Client: My target is a histidine kinase-like ATPase domain-containing protein from Geodermatophilaceae. The site is mostly helical, with some loop residues alongside.

The target sequence is: MHQTLWPKSPPPTVRSAVAKTQRWPLSTPGEITWLRMHLRDHILPSTGQAQTHEDDLDRLLLAFEELASNGLRHGRAPVAIALHMTAEGWLIDVVDAATDRGPIPAVDRDPAHGGLGLHLVARLCAAHGWFIDTQGKHVWAYIVRRSP

My starting minibinder, 93 residues long, is: EEEEEEESDDDDREELEELVELLLDILEELEKLAKDDDAKDLIKKAIALALAAQRRFRNGELNFRQLLDFYREIRDILYEAWRKRRKRRAKRQ

Structure prediction before any mutation:
């Protein structure tokens, strides 16, 4: 029973007038690896956010790939991932079509415990949760960007 | 003398050490629960990698990114073991 690990709640309010958003569809695990590298090498530098502490970038990239992988493994197509970038931090939002279930208690009971990556995200990110709206099921995490 | 914002790095290291310990606890439990010899062998390889990463991280030989790379290898091993296990069980059903 791991429902308390990933609470049902909307993300913190991000003022959209300041946020810059990138969004990608996801179909295969190989795309996640490519997107992580593309984000690091291309997107973040072009927005001026590559001047962040290395550890904050590593937390962002890990959380990005873990939530994306969770969506592909446990969600229902179509799956998409969005990154909202602000001066204060980053919001990762993975959307899938499985509105009949949360980001599981993947009580697969199992080696994966589903939640190994989700444990990392919960510990490394400032906030996390999931909710459902007209777009689908959202599983999200928020990483605080520390000032240099 | 002012406190600089170095505490986030120290907090991350302590948190990561605790996460590696949690990872090892989870892997050990998975080894006990594994019924297939192939899955057990893969979990043992993952445990060996996690122990090596823990030791090197404690000794200051790995930075944060390198530790996460070890985690990614371990995750891939577990994912493969689990996919093969589910495929074989479905075939037998």
């Amino acid at each position: 029973m791991h429902q308390t690990l990933w609470p049902k709640s909307p993300p913190p309010t991000v003022r959209s007038a300041v946020a810059k958003t990138q969004r990608w569809p996801l179909s295969t695990p190989g795309e996640i690896t490519w997107l992580r590298m593309h984000l690091r090498d291309h997107i973040l530098p072009s927005t001026g956010q590559a001047q962040t502490h290395e550890d904050d970038l590593d937390r962002l990239l890990l959380a990005f790939e873990e939530l994306a992988s969770n969506g592909l493994r446990h969600g229902r197509a179509p799956v998409a991932i969005a990154l909202h970038m602000t001066a204060e931090g980053w919001l990762i939002d993975v959307v899938d079509a499985a509105t009949d279930r949360g980001p599981i208690p993947a009580v697969d009971r199992d080696p994966a415990h589903g939640g190994l990556g989700l444990h990392l995200v919960a510990r490394l990110c400032a906030a996390h949760g999931w909710f459902i709206d007209t777009q689908g099921k959202h599983v999200w995490a928020y990483i605080v960007r520390r000032s240099p | 003398e002012e406190e600089e914002e170095e505490e986030s790095d120290d907090d991350d290291r302590e948190e990561l050490e605790e996460l590696v310990e949690l990872l090892l606890d989870i892997l050990e439990e998975l080894e006990k629960l594994a019924k297939d010899d192939d899955a057990k062998d893969l979990i043992k390889k993952a445990i060996a990698l996690a122990l090596a990463a823990q030791r090197r991280f404690r000794n200051g030989e790995l930075n944060f990114r390198q530790l996460l790379d070890f985690y990614r290898e371990i995750r891939d091993i577990l994912y493969e073991a689990w996919r093969k296990r589910r495929k074989r069980r479905a075939k037998r059903q």

Consultant: The binder meets that site with helices 1 and 3. All structures and outcomes here are computed, not measured. Each step is compared with the running best, initially your starting design.

Client: What does L19Q do?

Consultant: Binder Leu19, in helix 1, rests against target Leu120, Arg123 and Leu124. Predicted binding is greatly reduced. The variant has no reliable placement, probably because a polar amide suits this leucine patch poorly.

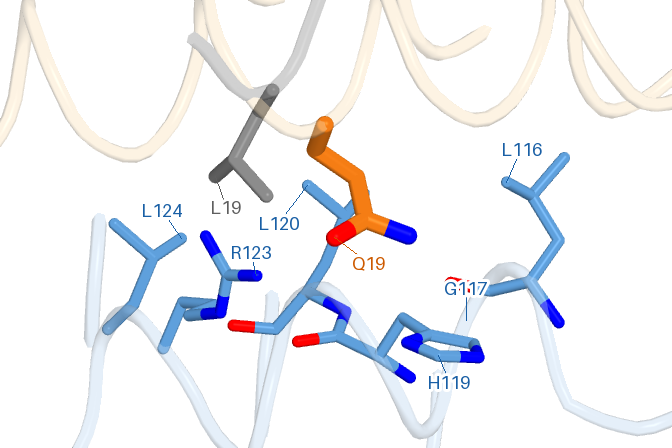
L19Q overlaid on the earlier pose, with the old side chain gray, the new one orange, and target residues including Leu120, Arg123 and Leu124 blue. Throughout, dashed lines are the polar contacts of just the one model drawn; a bond that most other predictions lack is treated as absent in the text.

Client: And L33F?

Consultant: Leu33, in helix 1, has no consistent target partner. Predicted binding is essentially unchanged. Phenylalanine finds no partner either, and contacts gained elsewhere, including a salt bridge from binder Glu15 to target Arg59, bring no clear benefit. Leucine stays.

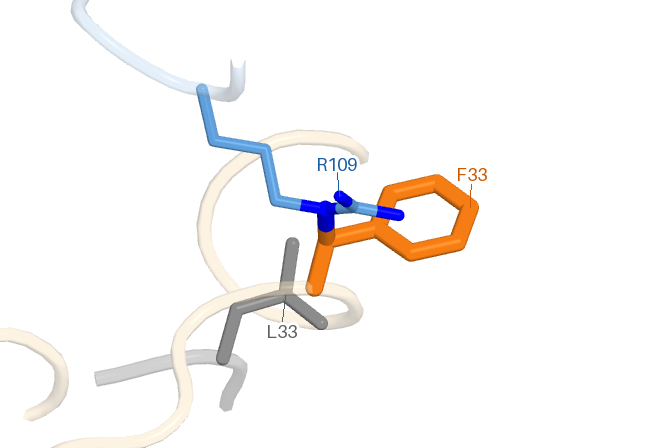
L33F with target Arg109.

Client: What about L22N?

Consultant: Leu22, also in helix 1, lies against target His119. This substitution reduces predicted binding. The complex cannot be modelled with confidence; the shorter, polar asparagine likely covers the histidine ring less well.

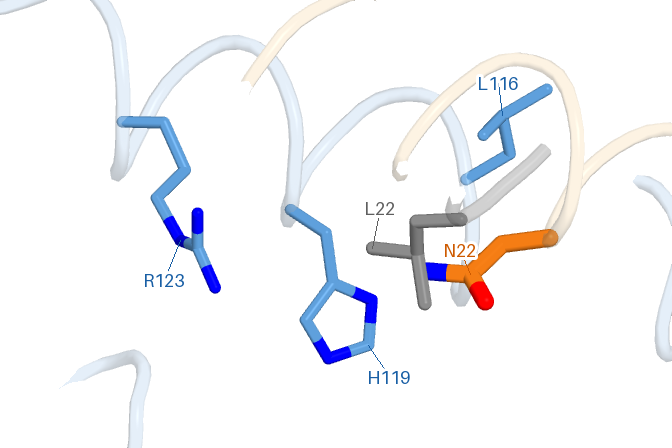
L22N with target Leu116, His119 and Arg123.

Client: How does F64I fare?

Consultant: Phe64, in helix 3, spans target Asp55, Asp58 and Arg59. Predicted binding is reduced. Isoleucine retains only Asp55, suggesting that a side chain branched so near the backbone covers too little of this surface. New contacts elsewhere do not compensate.

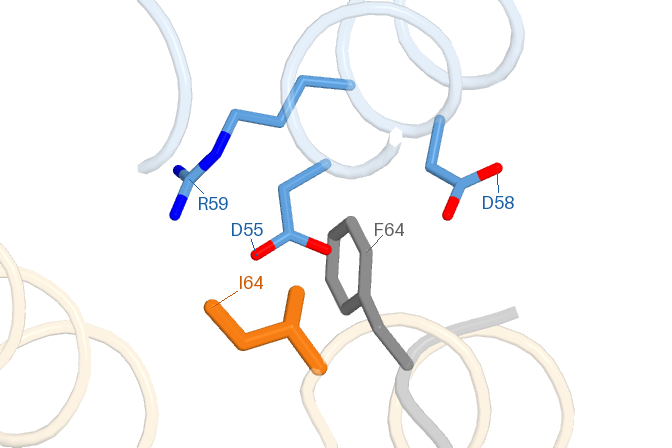
F64I with target Asp55, Asp58 and Arg59.

Client: What happens with L30E?

Consultant: Leu30, in helix 1, touches target Pro111. Predicted binding is improved, and this becomes the running best. Glutamate still touches Pro111, while binder Asp12 gains a salt bridge to target Arg146. A charged tip may suit the polar surroundings better, though the contacts do not settle the cause.

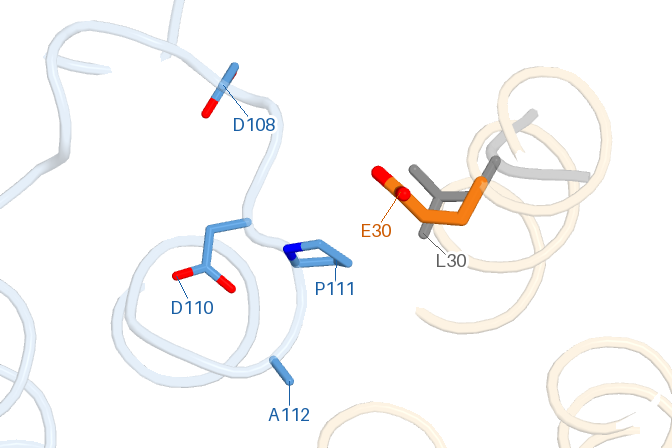
L30E with target Asp108, Asp110, Pro111 and Ala112.

Client: And Y71F?

Consultant: Tyr71, in helix 3, contacts target Leu62, Leu116, Leu120 and Glu66, hydrogen bonding to that glutamate. The step improves predicted binding, so Y71F joins L30E. Phe71 keeps only Leu120, and binder Phe64 now reaches target Leu124. Perhaps burying the hydroxyl among leucines costs more than its hydrogen bond repays.

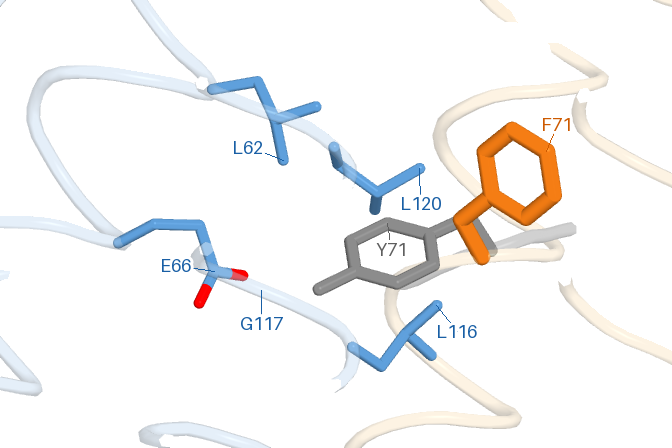
Y71F with target Leu62, Glu66, Leu116 and Leu120.

Client: What does L23I do?

Consultant: Leu23, in helix 1, sits against target Leu116. Predicted binding is improved, and the substitution is carried forward. Ile23 touches both Leu116 and Leu120, while binder Ile26 shifts from target Leu116 to His119. With hydrophobicity much the same, the different branching probably fits the patch better.

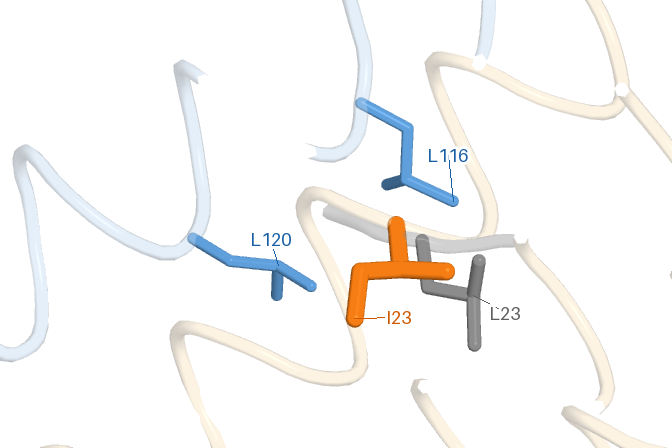
L23I with target Leu116 and Leu120.

Client: How about I26F?

Consultant: Ile26, in helix 1, now leans on target His119. Here predicted binding is reduced, so isoleucine stays. The ring reaches target Pro111, Gly115 and Leu116 as well as His119, but more contact need not mean a better fit. Its bulk may shift the binder, whose Asp12 ends up near the like-charged target Asp55.

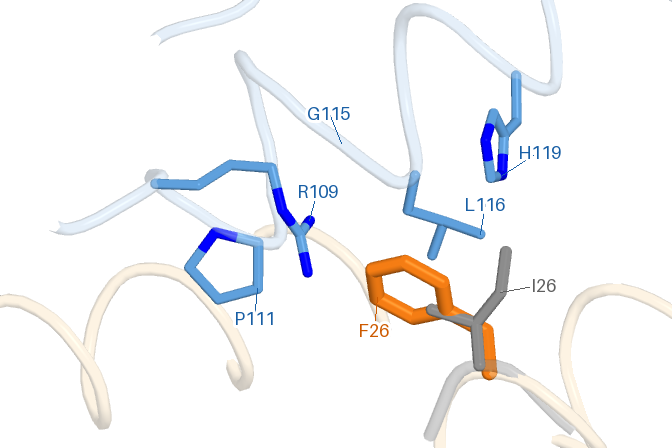
I26F with target Pro111, Gly115, Leu116 and His119.

Client: And E29D?

Consultant: Glu29, in helix 1, makes no lasting contact with the target. Shortening it leaves predicted binding about unchanged. Aspartate makes none either, which likely explains the indifference, and it is not adopted.

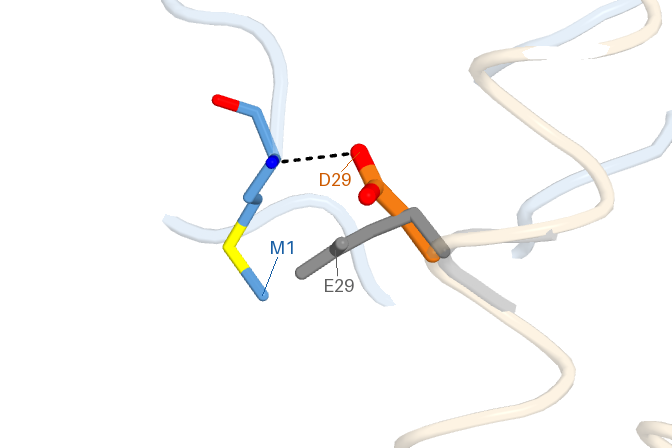
E29D with target Met1.

Client: What comes of R72K?

Consultant: Arg72, in helix 3, touches target Leu62 and forms a salt bridge with Glu65, but lies near the target's positive Arg36. Predicted binding is effectively unchanged. Lysine keeps only Leu62, so losing the attraction may be offset by escaping the repulsion. Arginine remains.

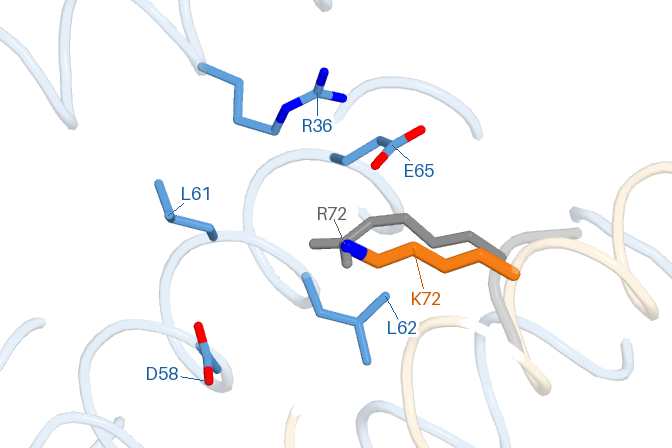
R72K with target Arg36, Leu62 and Glu65.

Client: What about Y79Q?

Consultant: Tyr79, in helix 3, hydrogen bonds to target Arg73 and also lies against Asp110, Ala112 and His113. Predicted binding comes out roughly unchanged, and tyrosine stays. Glutamine only grazes Arg73 and Ala112. Other contacts rearrange, with binder Trp82 gaining target Ala112 as binder Arg75 loses it, so neighbours may absorb the change.

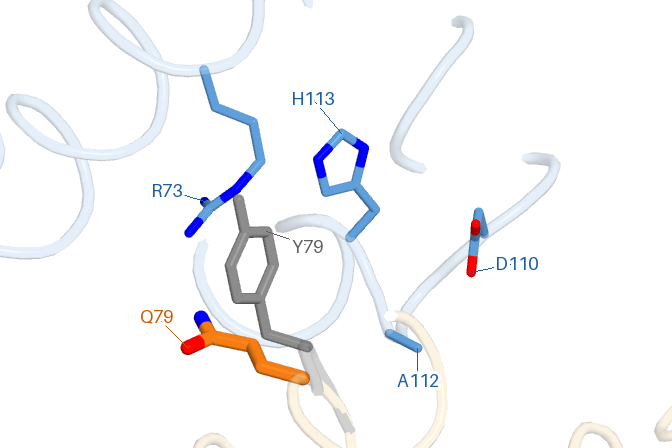
Y79Q with target Arg73, Asp110, Ala112 and His113.

Client: How does F64L fare?

Consultant: In the running best, Phe64 touches target Asp55, Asp58, Arg59 and Leu124. With leucine, predicted binding is about unchanged, so phenylalanine is retained. Leu64 holds Asp55 and Arg59. Keeping Arg59 may be why leucine is tolerated where isoleucine is not, although the two substitutions sit in different backgrounds.

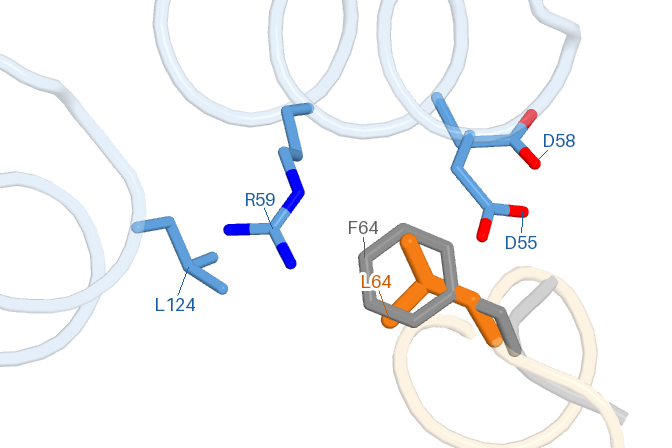
F64L with target Asp55, Asp58, Arg59 and Leu124.

Client: And E18D?

Consultant: Glu18, in helix 1, forms a salt bridge with target Arg123. This step leaves predicted binding essentially unchanged and is not kept. The shorter aspartate scarcely reaches Arg123, suggesting that the bridge contributes little, as is common where water competes for charges.

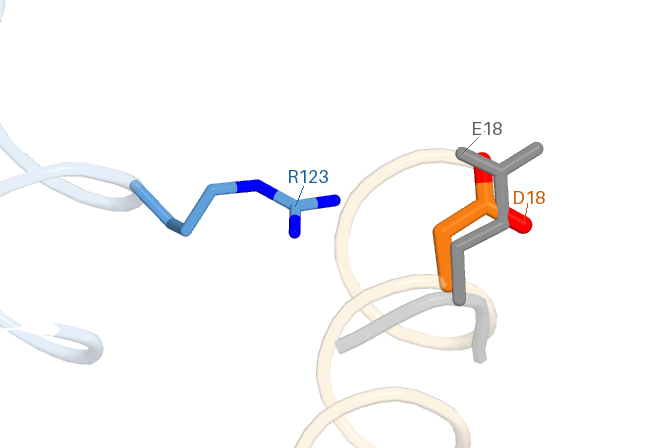
E18D with target Arg123.

Client: What does I74S do?

Consultant: Ile74, in helix 3, only brushes target Leu116. Predicted binding is sharply reduced, so isoleucine stays. Serine brushes Leu116 too, and binder Arg86 loses its packing against target Asp108, which hardly explains so large a drop. Ile74 may support the binder's own core, holding the helices in position as a small polar residue cannot.

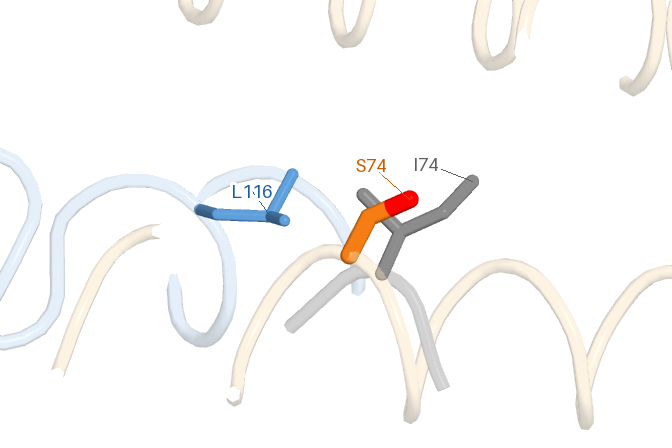
I74S with target Leu116.

Client: And S8K?

Consultant: Ser8, in helix 1, has no regular contact with the target. Predicted binding is practically unchanged. Lysine also finds no partner, presumably being too far away, and it is not carried forward.

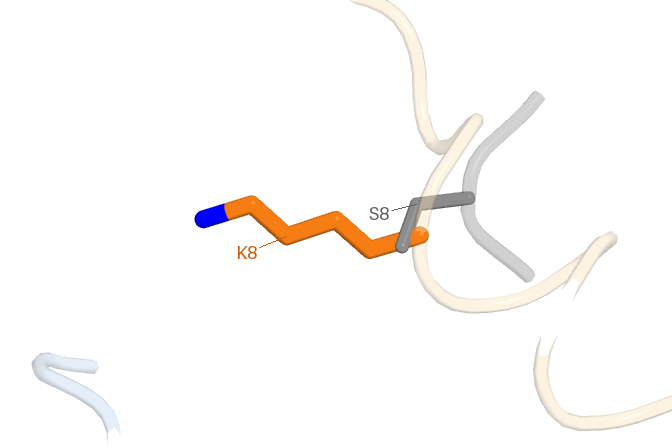
S8K, with no target residue near enough to draw.

Client: Which design is best overall?

Consultant: The one carrying L23I/L30E/Y71F. Its predicted binding is greatly improved over the start, and its interface is modelled with confidence.

Its sequence is: EEEEEEESDDDDREELEELVELILDILEEEEKLAKDDDAKDLIKKAIALALAAQRRFRNGELNFRQLLDFFREIRDILYEAWRKRRKRRAKRQ

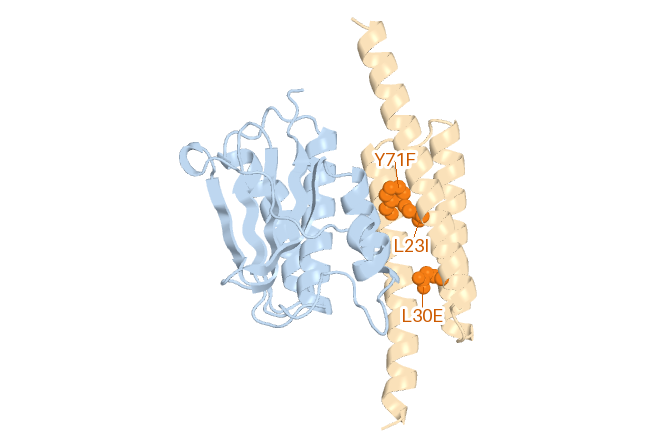
The final complex, with the target pale blue, the binder pale orange and the L23I/L30E/Y71F side chains as orange spheres.

Client: So what does this target want from a binder?

Consultant: The predictions favor a well-fitted hydrophobic centre, with binder Leu19, Leu22, Ile23, Ile26 and Phe71 covering target Leu116, His119, Leu120 and Leu124. Shape matters: isoleucine is preferred to leucine at 23 and to phenylalanine at 26, and phenylalanine to tyrosine at 71. Position 64 accepts phenylalanine or leucine, and 74 favors keeping its hydrophobic isoleucine despite little target contact.

Around that centre, the final model pairs opposite charges. Binder Glu30 meets target Arg109, binder Arg65, Arg72 and Arg75 face the target's acidic stretch from Glu54 to Glu66, and binder Arg85, Arg86 and Arg89 gather at target Asp108. Nearby, binder Leu78 and Trp82 cover target Pro111. Most of these are untested individually, and the bridges from binder positions 18 and 72 each appear dispensable, as does the ring at 79.

The predictions argue against polar residues at binder positions 19, 22 and 74, a bulky ring at 26 and isoleucine at 64, and show no gain from the substitutions away from the interface at 8, 29 and 33.